# Tuning a nanobody against a DnaK suppressor-like domain

The nanobody covers a largely helical surface where exposed aliphatic side chains lie among charged ones. That surface belongs to a DnaK suppressor protein-like N-terminal domain-containing protein from Gammaproteobacteria.

Target sequence: MTIDLQAKKAELLSKREELLNRLDAIKKDYANGLSADSEEQALQLENAEVLAEISRVTNEDLQKVTQAIERIEHELAQ

Starting nanobody: DVQLQASGGGSVQAGGSLRLSCVASQNISSFRILGWYRQVPGSQRERVALIYLDYIGYAGSVEGRFTISRDNAKNSIYLQMNNLKPEDSAVYYCRAINSGSYWGQGTQVTVSS

This is the structural model for those sequences.
């Protein structure tokens, strides 16, 4: 039972790292604009909207995973 | 430059399935965003599904029914469309984005009631 919770925690920690890495990648892609051509502002705005949506969803998932980890840590401390 | 060739469209009855394919002329692993869009005449293109790294997202109207996937070895992107509805009828376009944005030619999907 405790070993099962520790395994679930390890999976959630791995997922949290994935989500954090994705947010970092989004930040870098946003800063670079995906397109190197600054004269294509419409394309950069469209890409920014896509990246913003992915970032929003990723942050929501990160909050859920963080809360799940906190619940498991609370259970393990009992 | 990069060429995308979409195929697999057709006519099906409601409840049916279709699988769309999109083959790229070069390595798709270099693209940051891969996606499928659709357009009904007189309307703007809407994003249906996309892949960004390990993230896969869907429009709410198709979630649970459509699946986007990729096969890097075949330079291909797919859209599996199940439980099709008449409102899914549209021209479907694949898209790939890196430093540029590239579109496939459309493939027509027609779902009859």
């Amino acid at each position: 039972m405790t070993i099962d919770l520790q395994a679930k925690k390890a999976e959630l920690l791995s997922k949290r790292e994935e989500l954090l890495n994705r947010l970092d990648a989004i930040k870098k892609d946003y800063a670079n604009g995906l397109s190197a051509d600054s004269e294509e502002q419409a394309l950069q705005l469209e890409n920014a909207e896509v990246l913003a949506e992915i970032s929003r969803v990723t942050n929501e998932d990160l909050q859920k995973v963080t809360q799940a980890i906190e619940r498991i840590e609370h259970e393990l401390a009992q | 430059d990069v060429q995308l060739q979409a195929s697999g469209g057709g006519s099906v009855q409601a409840g049916g399935s279709l699988r769309l394919s999109c083959v790229a002329s070069q390595n798709i692993s270099s693209f940051r965003i891969l996606g499928w869009y659709r357009q009904v005449p007189g309307s703007q293109r809407e994003r249906v599904a996309l892949i960004y790294l390990d993230y896969i997202g869907y429009a709410g109207s198709v979630e649970g029914r459509f699946t986007i996937s990729r096969d890097n070895a075949k330079n291909s992107i797919y859209l599996q469309m199940n439980n099709l509805k008449p409102e899914d009828s549209a021209v479907y376009y694949c898209r790939a984005i890196n430093s540029g944005s590239y579109w496939g030619q459309g493939t027509q999907v027609t779902v009859s009631s």

All structures and outcomes here are computed rather than measured, with binding predicted from a model's assessment of the interface. Numbering runs sequentially along each chain and follows no antibody scheme.

Initially, binder Y52 in the CDR2 loop lies against target R22, I26, D29, L51 and I54, and hydrogen-bonds to D29 and the backbone of A25 and I26. Binder R32, D54 and R95 form salt bridges with target D29, R22 and E46, respectively. Each mutant is made from, and compared with, the best design so far, called the reference.

## Y to G at position 55, R to Y at 95, I to Y at 97

Q: How do these CDR2 and CDR3 mutations fare?

A: The mutant is a far poorer predicted binder, with no reliable placement on the target. In the reference, binder Y55 covers target R22, I54 and V57, R95 pairs with target E46, and I97 grazes target N47. Losing both a ring and a salt bridge may be responsible.

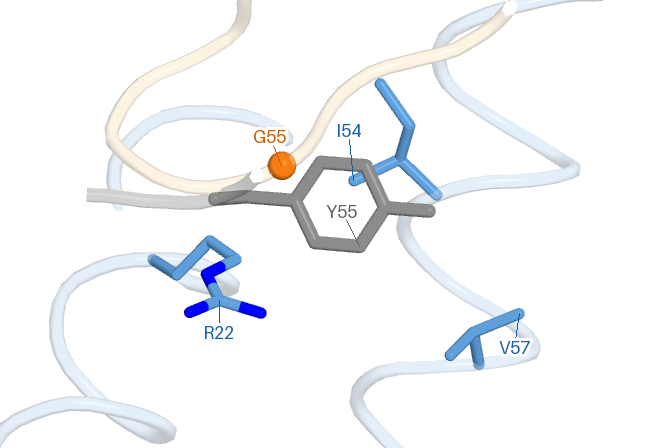
Y to G at position 55, with the old side chain gray, the new residue orange and target R22, I54 and V57 blue. Here and below, any dashes link polar atoms that lie close in one sampled model; the discussion ignores those that don't recur across predictions.

## I to V at position 33, Y to V at 52

Q: What do valines in CDR1 and CDR2 do?

A: They give a poorer predicted binder, in a different pose. Binder position 33 moves from target V50 to A25, while V52 keeps only target R22 and I26. Valine's side chain cannot supply tyrosine's hydrogen bonds, which probably contributes.

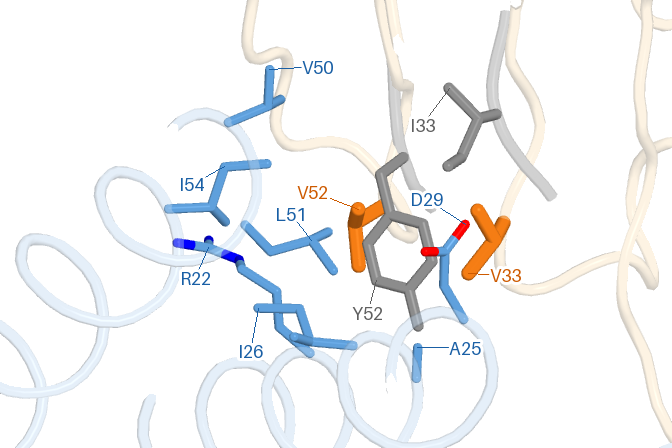
Y to V at position 52 and I to V at 33, with target R22, A25, I26 and V50.

## R to Y at position 32, S to N at 99

Q: What follows from these CDR1 and CDR3 mutations?

A: A poorer predicted binder results. Binder Y32 still rests against target D29 but lacks arginine's salt bridge. Position 99 makes no stable contact either way, so the missing charge pair is the likelier cause.

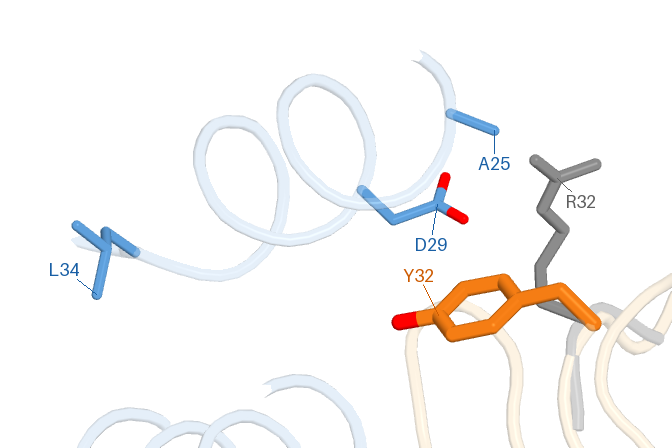
R to Y at position 32, with target A25, D29 and L34.

## I to T at position 33, Y to N at 52

Q: How do small polar residues fare in CDR1 and CDR2?

A: This is a much poorer predicted binder, and its pose is uncertain. Threonine and asparagine plausibly offer too little nonpolar surface for target I26, V50, L51 and I54, which the original pair covers.

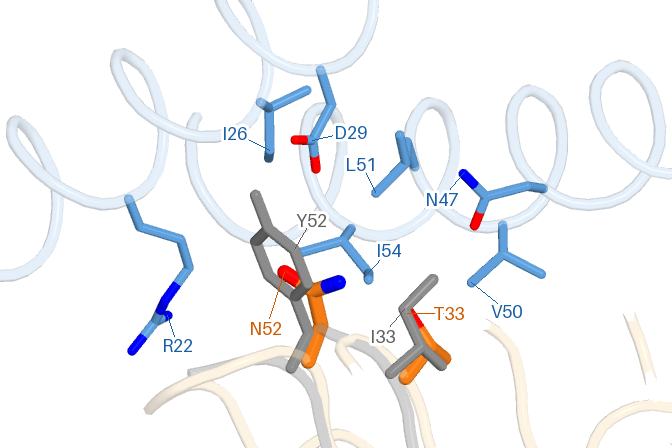
Y to N at position 52 and I to T at 33, with target I26, D29 and V50.

## Y to R at position 52, D to Y at 54, S to E at 99

Q: What happens when charges change in CDR2 and CDR3?

A: The nanobody becomes a far poorer predicted binder that cannot be placed with confidence. It gives up the Y52 ring and the D54 salt bridge to target R22, either of which could matter. Binder S99 has no stable contact to lose.

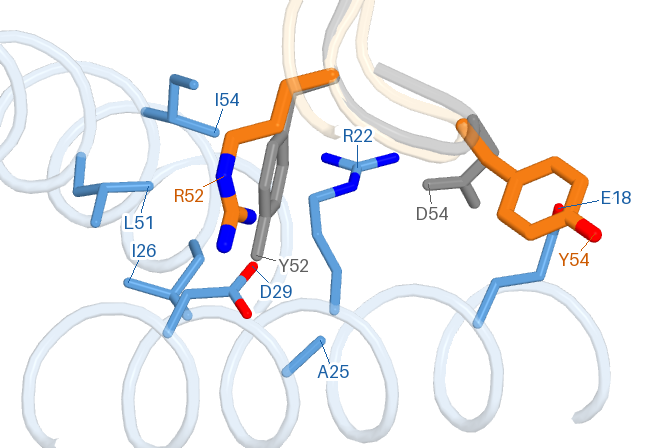
Y to R at position 52 and D to Y at 54, laid onto the reference pose, with target E18, R22 and D29.

## I to L at position 33, L to Y at 50

Q: How does this CDR1 and CDR2 pair compare?

A: It is a comparable predicted binder, and the reference stays. Binder Y50 keeps target I54, adds V50 and hydrogen-bonds to E53, while L33 only brushes target L34 and V50. Binder Y37 and R47 engage target E46, but Y52 loses target R22 and S101 loses target L43. Gains and losses seem to cancel.

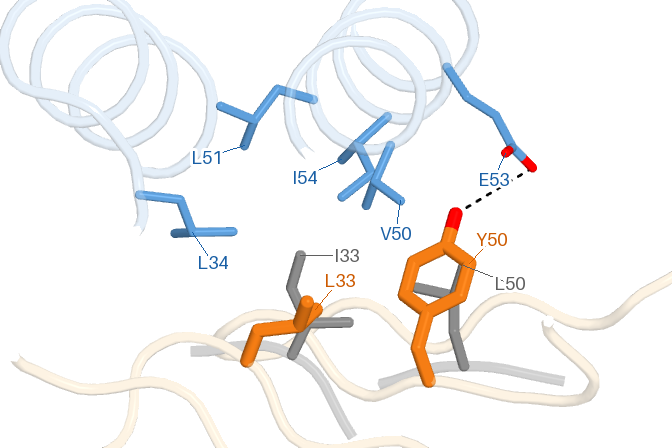
L to Y at position 50 and I to L at 33, with target V50, E53 and I54.

## Y to I at position 52, Y to F at 55

Q: What if two CDR2 tyrosines become purely nonpolar?

A: The result is a far poorer predicted binder without a trustworthy pose. Both hydroxyls disappear, including the one bonding to target D29 and the nearby backbone. Hydrophobicity alone appears insufficient, though the mutations' effects cannot be separated.

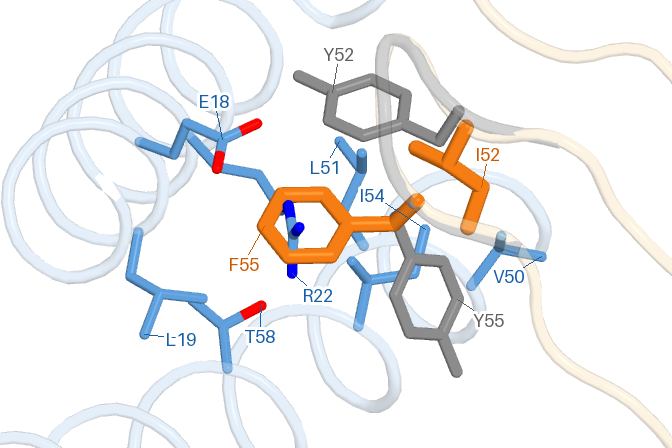
Y to I at position 52 and Y to F at 55, laid onto the reference pose, with target R22, L51 and I54.

## I to W at position 33, S to I at 99, G to L at 100

Q: What does added bulk in CDR1 and CDR3 do?

A: It makes a better predicted binder, and all three mutations enter the reference. Where binder I33 meets only target V50, W33 spans L34, N47, V50 and L51. Previously unengaged, position 99 gains a backbone-to-backbone hydrogen bond with target A36, and position 100 grazes target S35 and D37.

Binder R47 takes over the salt bridge to target E46 from R95, and L53 meets target R22, although some packing on target I54 and V57 goes. The broad indole and the new backbone bond may both help.

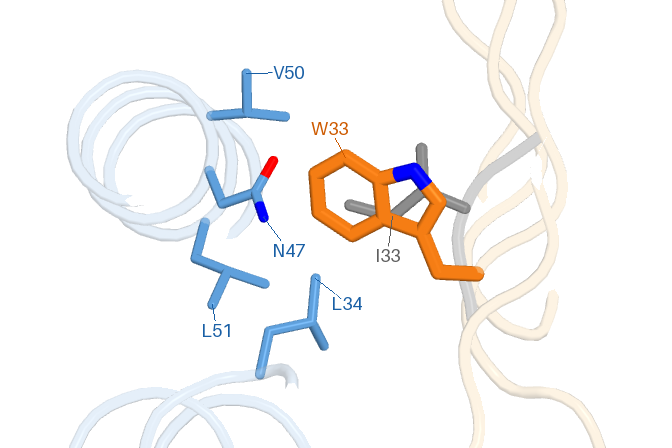
I to W at position 33, with target L34, N47, V50 and L51.

## Y to L at position 55, L to R at 100

Q: Where does this CDR2 and CDR3 mutant stand?

A: It is a much poorer predicted binder, with no dependable pose. Binder Y55 lies against target R22 and I54 in the reference, whereas L100 hardly touches the target, so suspicion falls on the lost ring.

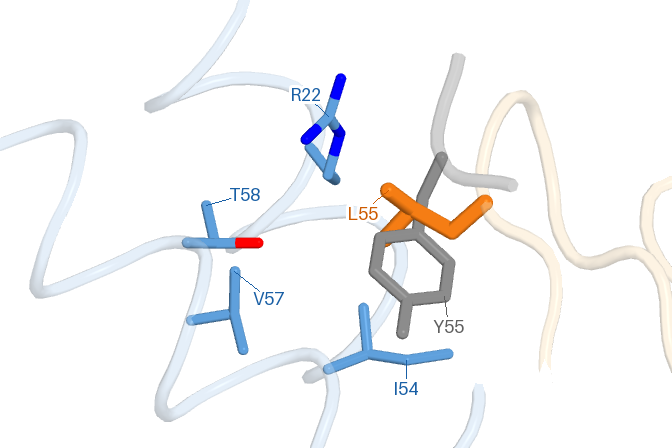
Y to L at position 55, with target R22, I54 and V57.

## L to R at position 100, S to T at 101

Q: How do these neighbouring CDR3 mutations fare?

A: Together they yield a better predicted binder, which becomes the reference. Glancing contacts give way to binder R100 resting on target D37 and T101 hydrogen-bonding to target S35 and E39, plus D37 through its backbone. Polar groups appear to suit this acidic loop. Arginine's acceptance here also points to leucine at 55 as the previous mutant's problem.

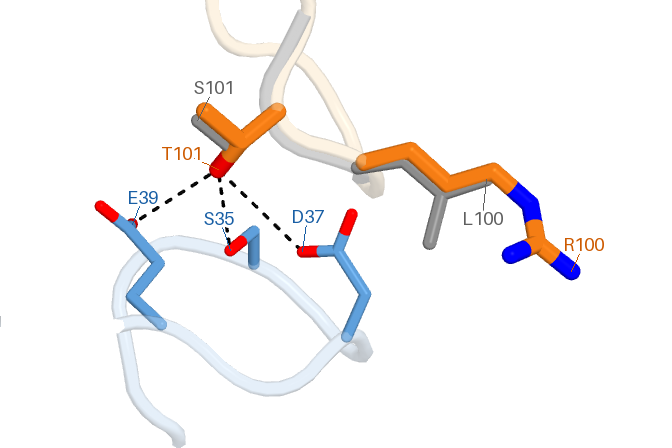
S to T at position 101 and L to R at 100, with target S35, D37 and E39.

## D to S at position 54, T to E at 101

Q: What if CDR2 drops an acid and CDR3 adds one?

A: The mutant is a poorer predicted binder. Binder S54 trades the salt bridge with target R22 for hydrogen bonds to E18 and R22. Binder E101 loses threonine's loop bonds, and R95 loses a salt bridge it now makes with target E39. The acidic loop may repel glutamate.

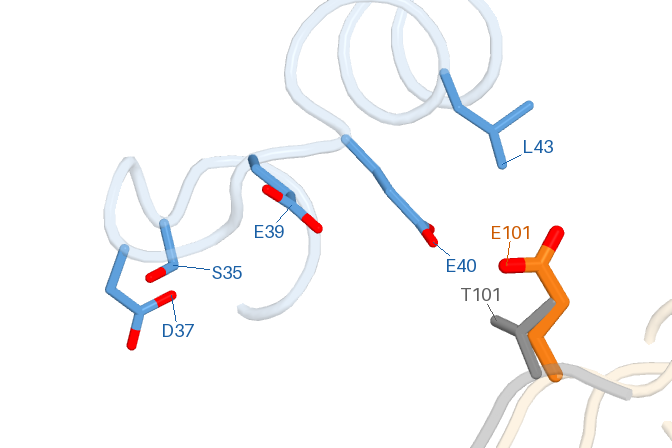
T to E at position 101, with target D37, E39 and L43.

## D to F at position 54, R to Q at 100

Q: What comes of neutral residues at these CDR2 and CDR3 sites?

A: A far poorer predicted binder emerges, its placement unresolved. Phenylalanine cannot form a salt bridge with target R22, and glutamine removes a positive charge beside target D37. Either change, or the ring's bulk, might be responsible.

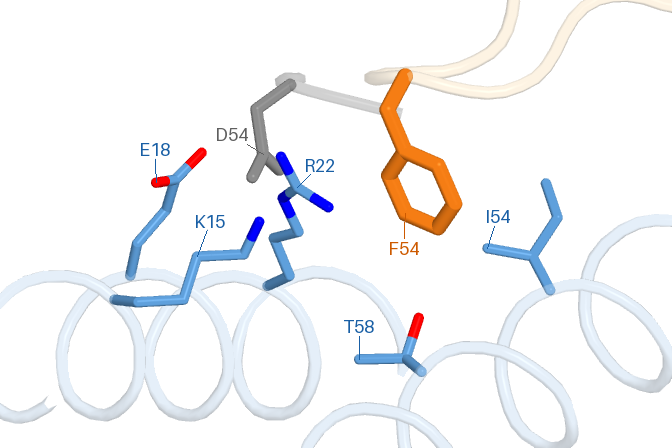
D to F at position 54, with target K15, E18 and R22.

## Y to A at position 55, R to G at 100

Q: How does shortening these CDR2 and CDR3 residues play out?

A: It produces a much poorer predicted binder with a shifted pose. Binder A55 still meets target R22 and I54, but G100 leaves target D37, and W33 loses target L34 and V50. The larger side chains may help hold the whole interface in register.

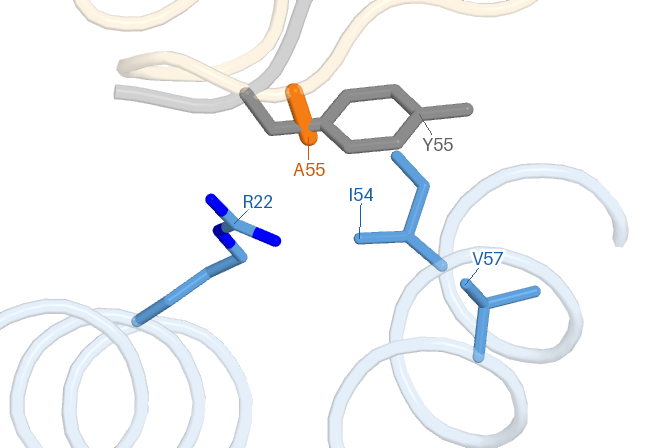
Y to A at position 55, with target R22, I54 and V57.

## L to M at position 50, D to G at 54

Q: What is the effect of this CDR2 pair?

A: As a predicted binder it is about level with the reference, which is retained. Binder M50 settles against target I54, and the L53 backbone bonds to target R22. Glycine removes both attraction to target R22 and repulsion from E18, perhaps an even trade.

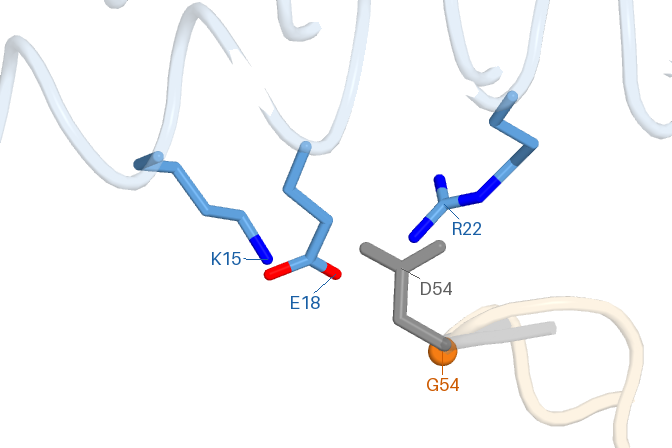
D to G at position 54, with target K15, E18 and R22.

## L to A at position 53, I to S at 99

Q: What if these branched CDR2 and CDR3 residues shrink?

A: The nanobody is a far poorer predicted binder. Binder A53 no longer reaches target R22, S99 loses the backbone bond to target A36, and R95 and T101 both release target E39. Isoleucine may help position the CDR3 backbone, though its role is not isolated.

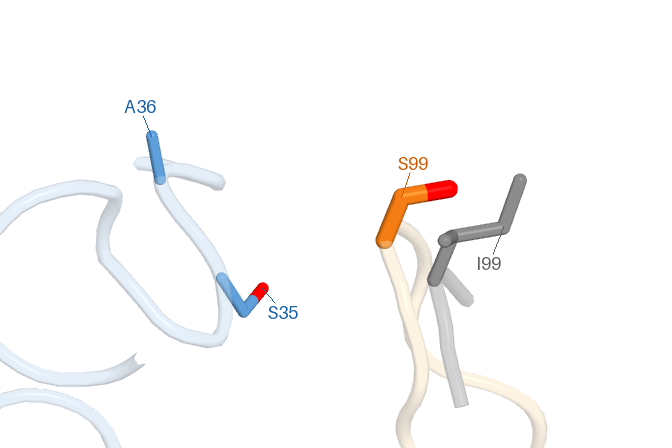
I to S at position 99, with target S35 and A36.

## Y to R at position 55, R to K at 95, I to M at 99

Q: How do these flexible residues fare in CDR2 and CDR3?

A: They make a far poorer predicted binder with no convincing pose. Lysine may not match binder R95's simultaneous hold on target E39 and N47. The Y55 ring also goes, as does the isoleucine beside target A36, so the cause remains open.

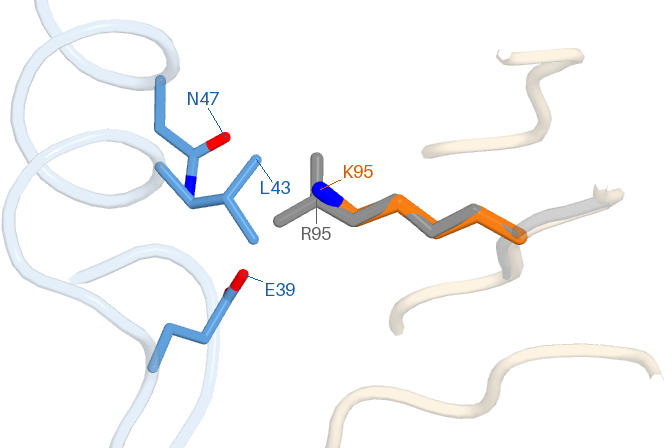
R to K at position 95, laid onto the reference pose, with target E39, L43 and N47.

## L to Q at position 50, I to W at 99, T to V at 101

Q: What does this CDR2 and CDR3 combination do?

A: It leaves a much poorer predicted binder. Binder V101 resembles threonine in shape but lacks its hydroxyl, and the bonds to target S35, D37 and E39 vanish. Binder W99 loses target A36, while position 50 stays marginal. Release of the target loop is the likely explanation.

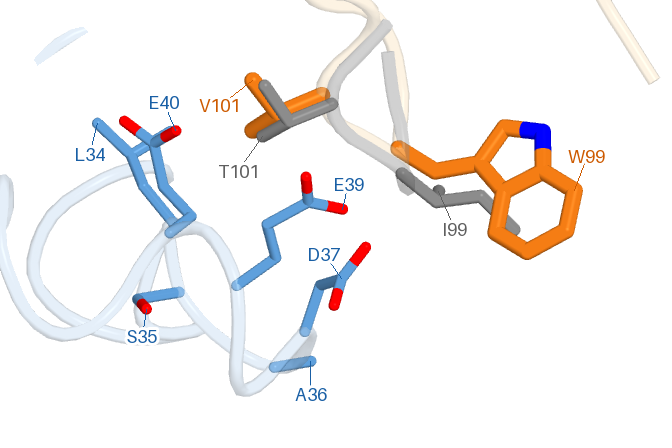
T to V at position 101 and I to W at 99, with target S35, A36, D37 and E39.

## Y to F at position 52, R to H at 100, T to S at 101

Q: How do chemically related replacements in CDR2 and CDR3 compare?

A: This mutant is a far poorer predicted binder, and its pose moves. Binder F52 preserves the ring's packing but none of its hydrogen bonds. H100 and S101 let go of the target loop, and R95 loses target E39 and N47. Packing apparently cannot make up for these combined polar losses.

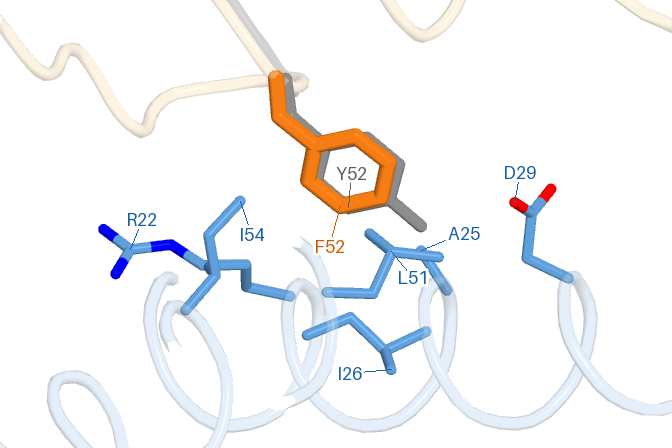
Y to F at position 52, with target A25, I26 and D29.

## W to L at position 33, I to F at 97, T to H at 101

Q: What if a ring leaves CDR1 and rings enter CDR3?

A: The outcome is a much poorer predicted binder. Binder L33 only skims target N47 and V50, F97 moves from target L34 and S35 to D29, and H101 turns to target L43 and N47. Bonds to target A36 and E39 also disappear, suggesting that the new helix contacts cannot replace the grip on the loop.

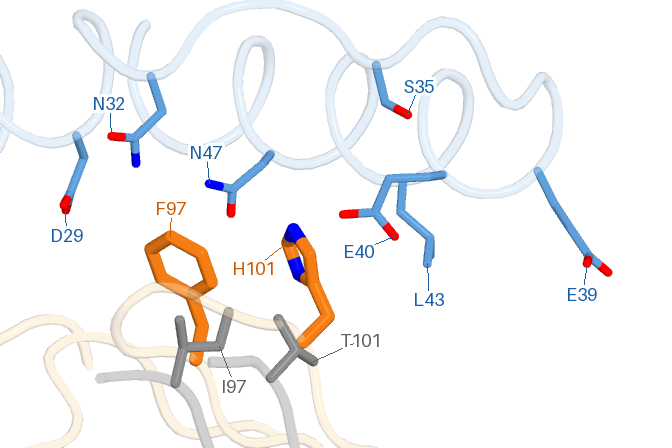
T to H at position 101 and I to F at 97, with target D29, S35, L43 and N47.

## The final design

The best design carries I to W at position 33, S to I at 99, G to R at 100 and S to T at 101. It is a far better predicted binder than the start, with a moderately confident modelled interface.

Final sequence: DVQLQASGGGSVQAGGSLRLSCVASQNISSFRWLGWYRQVPGSQRERVALIYLDYIGYAGSVEGRFTISRDNAKNSIYLQMNNLKPEDSAVYYCRAINIRTYWGQGTQVTVSS

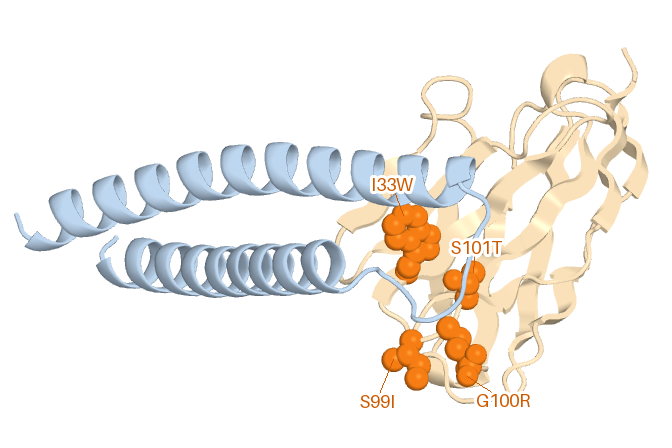
The final complex, with the target pale blue, the binder pale orange and side chains that differ from the start as orange spheres.

## What this target wants

On the helices, the predictions favor aromatic residues: binder W33 over target V50, L51 and the adjoining L34, Y55 against target R22 and I54, and Y52 combining packing with hydrogen bonds around target D29. Binder L53 adds nonpolar contact with target R22. Arginines at binder positions 32, 47 (in the framework) and 95 complement target D29, E46 and E39.

Along the target loop from L34 to E39, they favor aliphatic I97 and I99, the latter bonding through its backbone, followed by basic R100 and hydrogen-bonding T101.

Binder positions 50 and 54 tolerate some change. The predictions argue against replacing Y52 or Y55, removing the charge at 32, shrinking W33, or putting an acidic, nonpolar or bulky residue at 101. Most of these preferences are inferred from combined mutations, so each residue's share remains uncertain.